A binder for this site on a DUF5615 domain-containing protein from Bacteroidota has to cope with mixed chemistry. A helix exposes glycine, leucine, valine and phenylalanine, while neighbouring loops and strands present acidic and basic side chains and polar backbone groups. Covering a nonpolar surface tends to pay, but covering a polar group costs energy unless a new partner replaces the water it loses. All structures and binding effects here are computed, and none has been measured.

The target's sequence is MKILLDENLPKQLKIDFGTDYYVKTVRDMDWLGKKNGELLGLIVFNGFDYFITIDKNLRHQQNLDRIELKIFLLLAVNNRRESLQVLVDKIKNKIKEGNLQKINEIS

The starting binder, a nanobody, is QVQLVESGGGLVQAGGSLRLSCAASGITVRNYVMAWYRQDPGKQRALVARIARGDYTRYDDSVKGRFTISRDNAKNTVHLQMNSLKPEDTAVYYCNALDGVTFRSYWGQGTQVTVSS

Folding the sequences together gives this model.
Amino acid sequence: MKILLDENLPKQLKIDFGTDYYVKTVRDMDWLGKKNGELLGLIVFNGFDYFITIDKNLRHQQNLDRIELKIFLLLAVNNRRESLQVLVDKIKNKIKEGNLQKINEIS
Amino acid sequence: QVQLVESGGGLVQAGGSLRLSCAASGITVRNYVMAWYRQDPGKQRALVARIARGDYTRYDDSVKGRFTISRDNAKNTVHLQMNSLKPEDTAVYYCNALDGVTFRSYWGQGTQVTVSS
């Protein structure tokens, strides 16, 4: 399973996912500064299954219904790893459960 | 004009195999996200398998280990190898191409797969 972490997330979250997931960041892919529509196209074209972000505005992107991408929107008090790493286990459990929505809020 | 033409469907006994083919024209399959969907009677189309850049694949859980999507860039075709077929796999199978820039999808006409018990 391929996971993309949005640019504002700490890259150390890759460790928290473990070795069972292929995890890259927007920085790893050299996609910094891409507009949301362009970024979505790159995500899908490069075979990512999941996109993890804190950007609440992404839910308003109208092209989401045209693609097979599941998004996890993290709802945390800040962007620090300590606050976000507890949510990684919730993401893994949601993936194992299946029946994901297009956008899945994790808090 | 983009055309996707599916072939290889038919009637097969449970436990048998089929190989679906999708011939593309008007696009280069290498530059698109290619997929197979199926439509069960009375339901919406559902993703079966997807192949993206670098040959990264994804499968619906119900077909993992039994179905294999592949792409032949030289022949501009996409295939779905279906093994260990079950009656639940009975559906119309559609080839799909997704443009990652415009998000436009192109669809074939579909090919019927019927798996008898």

Residues are numbered sequentially along each chain, not by an antibody scheme. Each mutant is made from, and compared with, the best design so far, called the incumbent.

Is the V33T mutant predicted to be worse at binding the target than the incumbent? Yes, far worse. The binder's V33, in CDR1, rests against V44 and F45 on the target's helix, and with threonine there the complex has no reliable predicted arrangement. Threonine is nearly the same shape as valine but trades a methyl for a hydroxyl, which probably suits these nonpolar neighbours poorly. Valine stays.

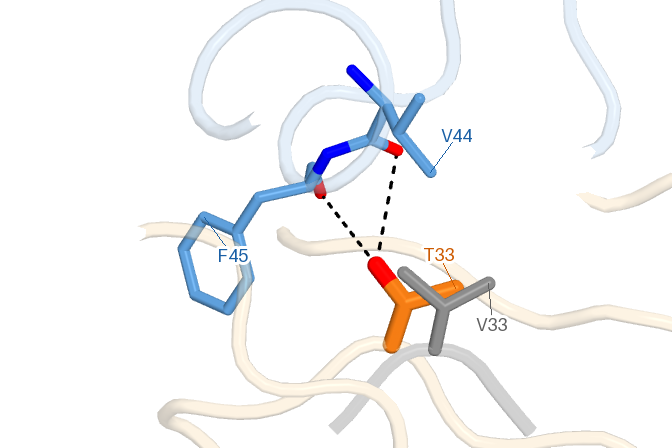
V33T is shown beside the target's V44 and F45, with the old side chain in gray, the new one in orange and target residues in blue. Dashes in these pictures mark polar contacts in a single prediction; only those that persist from model to model count as bonds in the text.

Should we expect R50H to boost binding? No, expect a steep decline. The binder's R50, in CDR2, forms a salt bridge with the target's D49 and a hydrogen bond to the backbone of E68. Histidine is shorter and mostly uncharged at neutral pH, so it is unlikely to do either job well. The mutant cannot be placed on the target with confidence, and arginine is kept.

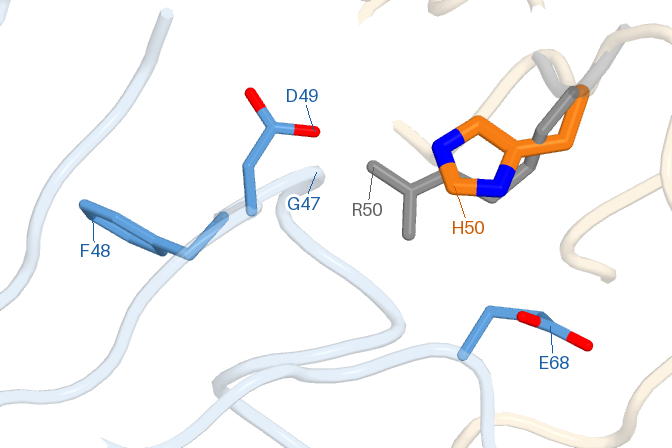
R50H is laid onto the earlier design's pose, with the target's G47, F48, D49 and E68.

Does F103L sacrifice predicted binding strength? No, strength is roughly preserved. The binder's F103, in CDR3, spreads over the target's G37, L40, G41, N63, R66 and I67. Leucine reaches only N63 and I67, and the binder's V33 also loses its contact with V44. Leucine's nonpolar character may be enough here, although the contacts do not explain why the reduced coverage costs so little. With nothing gained, the incumbent keeps phenylalanine.

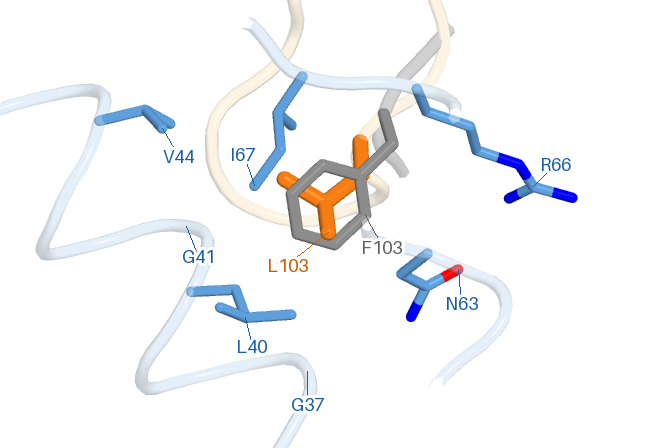
F103L is shown with the target's G37, L40, G41, V44, N63, R66 and I67.

Does L98T make the nanobody a weaker binder in the prediction? Yes, much weaker. The binder's L98, in CDR3, leans on the target's I67, an ordinary pairing of aliphatic side chains. Threonine is shorter and more polar, so it plausibly leaves a gap and puts a hydroxyl in greasy surroundings. No dependable binding geometry emerges for the mutant, and leucine remains.

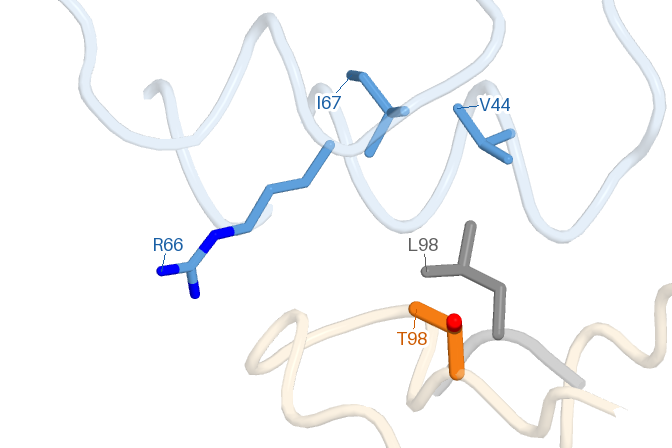
L98T is shown with the target's V44, R66 and I67.

Is the S105H mutant predicted to bind worse than the incumbent? No, it is predicted to bind better. The binder's S105, in CDR3, has no lasting contact with the target, whereas histidine forms a hydrogen bond to the backbone of the target's R66. The longer side chain apparently reaches a polar partner that serine cannot. The binder's R50 also adjusts, giving up its hydrogen bond to the E68 backbone and settling against G47, so the benefit may not be wholly local. S105H is carried forward in the new incumbent.

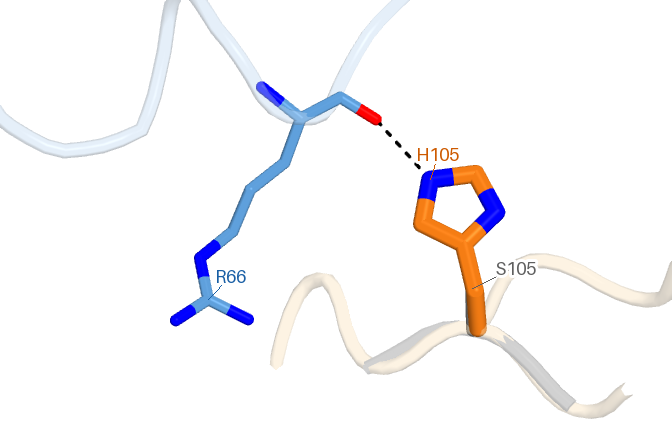
S105H is shown with the target's R66.

Should we expect F103L to boost binding now that the binder carries H105? No, expect a decline. In this incumbent, F103 covers the target's L40, G41, N63, R66 and I67, and leucine again keeps only N63 and I67. The binder's V33 comes away from V44, while R50 loses its packing and hydrogen bond with G47 and returns to the E68 backbone.

One reading is that the broad aromatic ring supports the arrangement that comes with H105, so leucine has more to undo than before. A mutation that is neutral in one background need not be neutral in another. F103 stays.

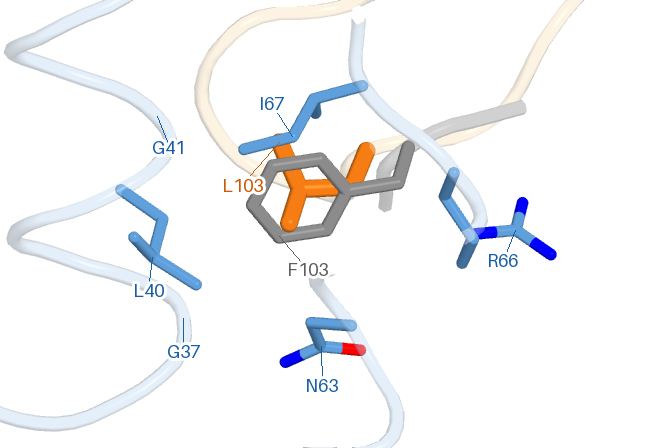
F103L is shown with the target's G37, L40, G41, N63, R66 and I67.

Does R53H sacrifice predicted binding strength? No, strength improves. The binder's R53, in CDR2, lies against the target's F45 and N46, hydrogen bonds to N46, and makes a backbone-to-backbone hydrogen bond with F45. Histidine keeps the backbone bond and the packing on F45 but lets go of N46.

The contacts alone do not account for the gain. A compact ring may suit the phenylalanine better than a long, flexible, charged chain, and an exposed hydrogen bond may be worth little when water can take its place. H53 joins H105 in the incumbent.

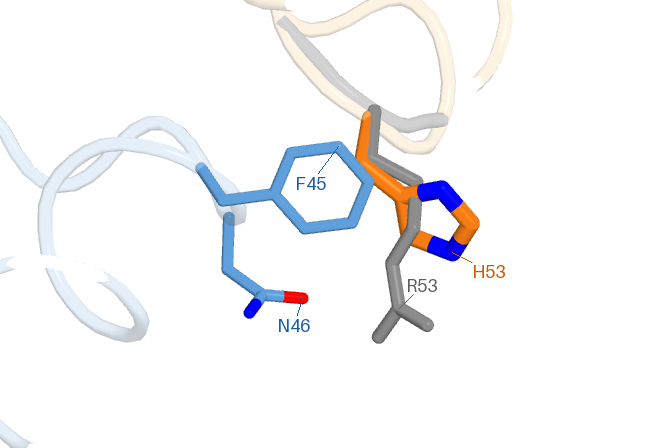
R53H is shown with the target's F45 and N46.

Does G100M make the nanobody a weaker binder in the prediction? Yes, weaker. The binder's G100, in CDR3, only grazes the target's G41, while methionine lies across G41, V44 and F45. Nonpolar contact with this helix looks attractive, yet the added coverage does not pay. The long side chain may crowd the interface or lose too much freedom on binding, though the contacts do not establish a cause. The mutation is dropped.

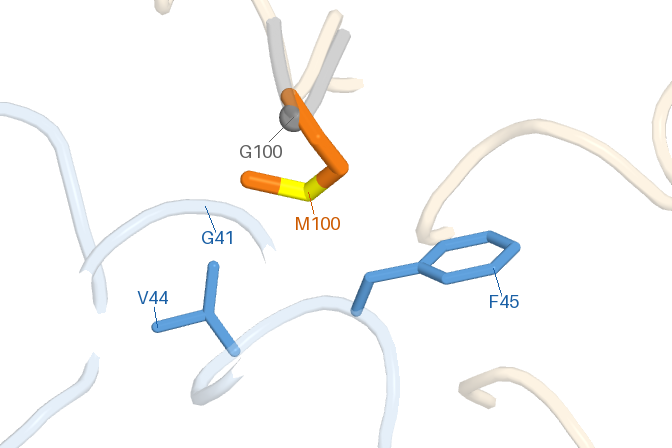
G100M is shown with the target's G41, V44 and F45.

Is the H53A mutant predicted to be worse at binding than the incumbent? Yes, it is worse. Like histidine, alanine at this binder position touches the target's F45 and keeps the backbone hydrogen bond to it, which needs no particular side chain. Elsewhere, the binder's R50 loses its packing and hydrogen bond with G47. A methyl group probably covers F45 less well than a ring and may hold CDR2 less firmly in place. This suggests that histidine contributes something beyond the removal of arginine, and it is retained.

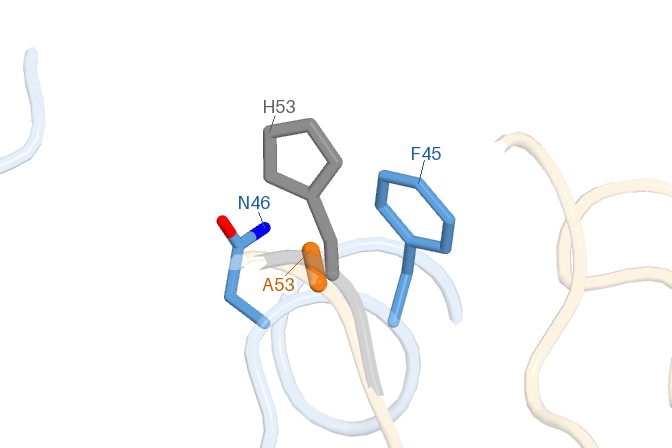
H53A is shown with the target's F45 and N46.

Should we expect V33T to boost binding in the incumbent carrying R53H+S105H? No, expect a large decline. Here the binder's V33 sits against the target's F45. Threonine gives up that packing and forms a hydrogen bond to the backbone of V44, while the binder's R50 slips off G47. The hydroxyl thus finds a partner, but the bond apparently cannot repay the lost nonpolar contact and the cost of shedding water. Valine is preferred in both backgrounds and stays.

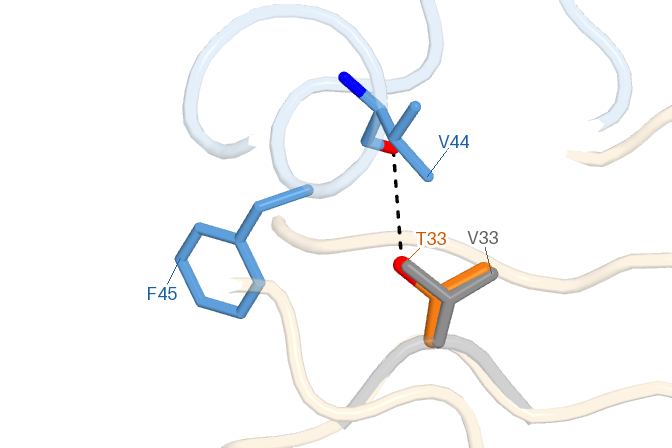
V33T is shown with the target's V44 and F45.

Does N31W sacrifice predicted binding strength? Yes, strength is lost. The binder's N31, in CDR1, just brushes the target's F45, and tryptophan makes fuller contact with it. Aromatic rings often pair well, so the contacts leave this result unexplained. The bulky indole may fit awkwardly in the loop or beside the binder residues already gathered around F45. Asparagine is kept.

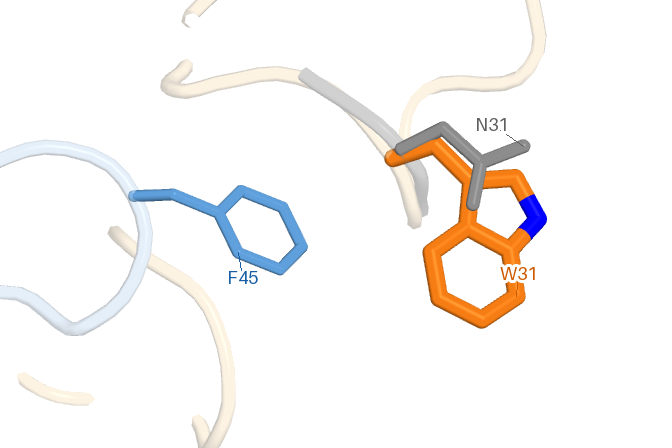
N31W is shown with the target's F45.

Does A52N make the nanobody a weaker binder in the prediction? Yes, far weaker. The binder's A52, in CDR2, lies close to the target's V44, F45, N46 and G47 with only faint contact. Asparagine hydrogen bonds to the V44 backbone and presses on G47. At the same time, the binder's R50 loses G47 and its framework residue L47 loses the target's E68. The likely explanation is that alanine occupies a tight space, where a larger polar group pushes neighbouring contacts apart. Alanine remains.

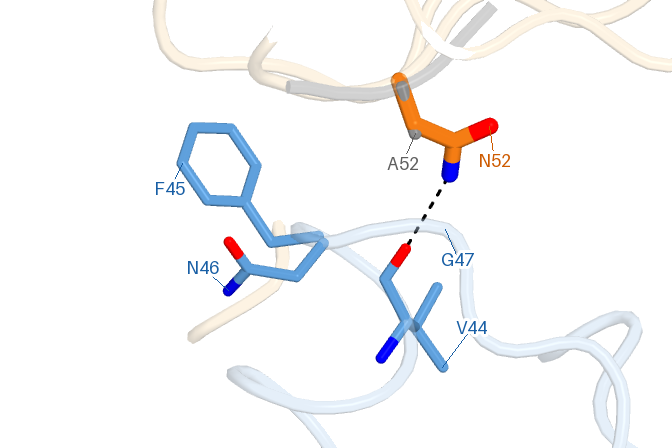
A52N is shown with the target's V44, F45, N46 and G47.

Is the Y56R mutant predicted to bind worse than the incumbent? Yes, far worse. The binder's Y56, in CDR2, lies against K2 on a strand of the target. An aromatic ring is a good companion for lysine, since it can accommodate both the hydrocarbon chain and the positive tip. Arginine removes the ring and would bring like charges together, which may be why no trustworthy complex is predicted. Tyrosine stays.

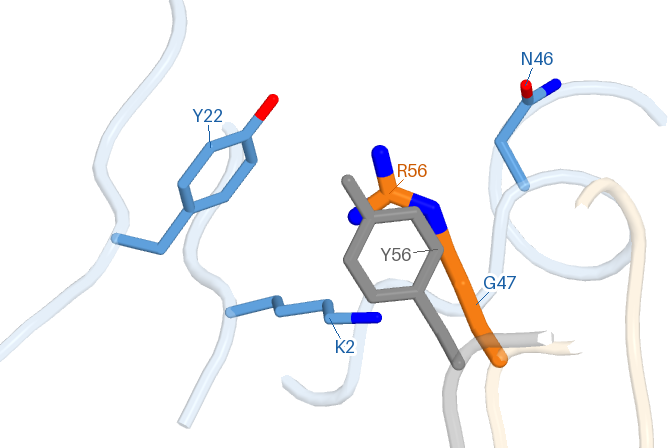
Y56R is shown with the target's K2, Y22, N46 and G47.

Should we expect F103H to boost binding? No, expect a sharp decline. The binder's F103 spans the target's G37, L40, G41, N63, R66 and I67, and with histidine the binder's placement becomes uncertain. Histidine is aromatic, but it is smaller and much more polar. Since leucine is neutral in one background and less damaging than histidine in another, this position appears to need nonpolar character first and a broad ring second. Phenylalanine is retained.

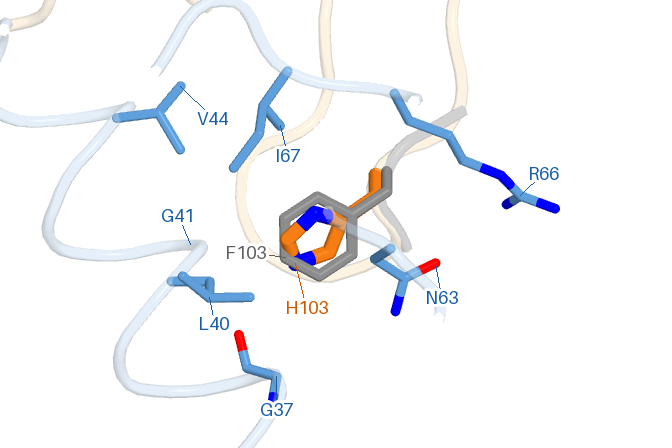
F103H is laid onto the earlier design's pose, with the target's G37, L40, G41, V44, N63, R66 and I67.

Does R58I sacrifice predicted binding strength? Yes, a great deal of it. The binder's R58, in CDR2, lies against the target's D49, with which it forms a salt bridge in the starting design. Isoleucine hardly reaches D49, and the binder's R50 loses its packing on G47. A short, branched hydrocarbon offers a carboxylate neither charge nor hydrogen bonds, so the loss probably reflects both reach and chemistry. Arginine stays.

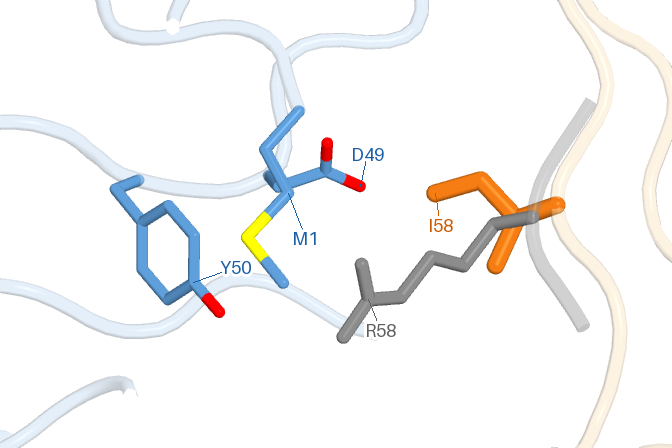
R58I is shown with the target's M1, D49 and Y50.

Does G100A make the nanobody a weaker binder in the prediction? No, a stronger one. Where the binder's glycine only skims the target's G41, alanine fits against G41 and F45. Because G41 has no side chain, the helix probably leaves a shallow hollow that suits a methyl group but not the bulk of methionine. Alanine may also steady CDR3 by limiting its backbone freedom. G100A is carried forward.

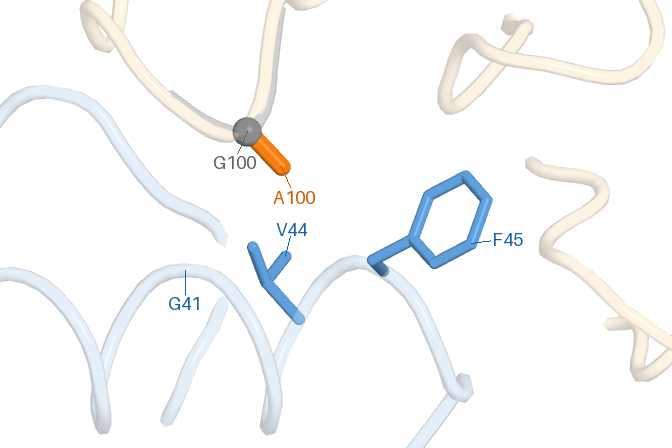
G100A is shown with the target's G41, V44 and F45.

The best design overall is R53H+G100A+S105H. It is predicted to bind far better than the starting nanobody, and its interface is modelled with confidence.

Its sequence is QVQLVESGGGLVQAGGSLRLSCAASGITVRNYVMAWYRQDPGKQRALVARIAHGDYTRYDDSVKGRFTISRDNAKNTVHLQMNSLKPEDTAVYYCNALDAVTFRHYWGQGTQVTVSS

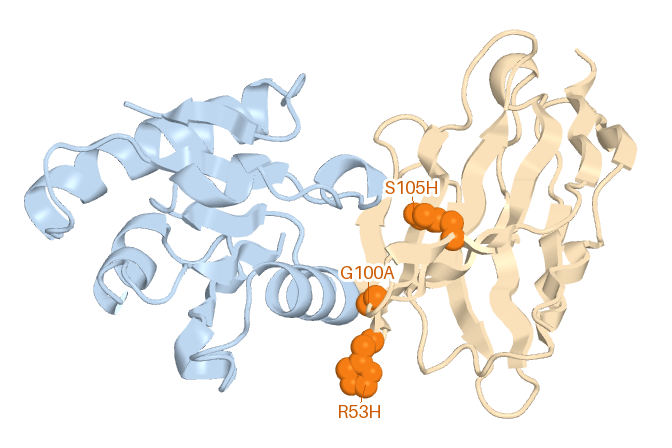
The whole final complex is shown with the target in pale blue, the binder in pale orange and the side chains that differ from the start as orange spheres.

The predictions favor a binder that covers the target's helix with nonpolar side chains of the right size. That means the binder's V33 against F45, A100 against G41 and F45, L98 against V44 in the final model, and the broad ring of F103 reaching from G37, L40 and G41 to N63, R66 and I67. Around this core they favor a small residue at binder position 52 and histidines at 53, beside F45, and at 105, within reach of the R66 backbone. The target's charged groups are best met by arginines at 50 and 58, which form salt bridges with D49, and by an aromatic residue at 56 against K2. The framework residues Y37 and L47 also meet the target's E68, though neither is varied here.

The predictions disfavor polar replacements at binder positions 33, 52, 98 and 103, large side chains at 31 and 100, a positive charge facing K2, and removal of either arginine beside D49. They reward an added contact in some places but not in others, and the difference seems to lie in whether the side chain fits the space without disturbing its neighbours.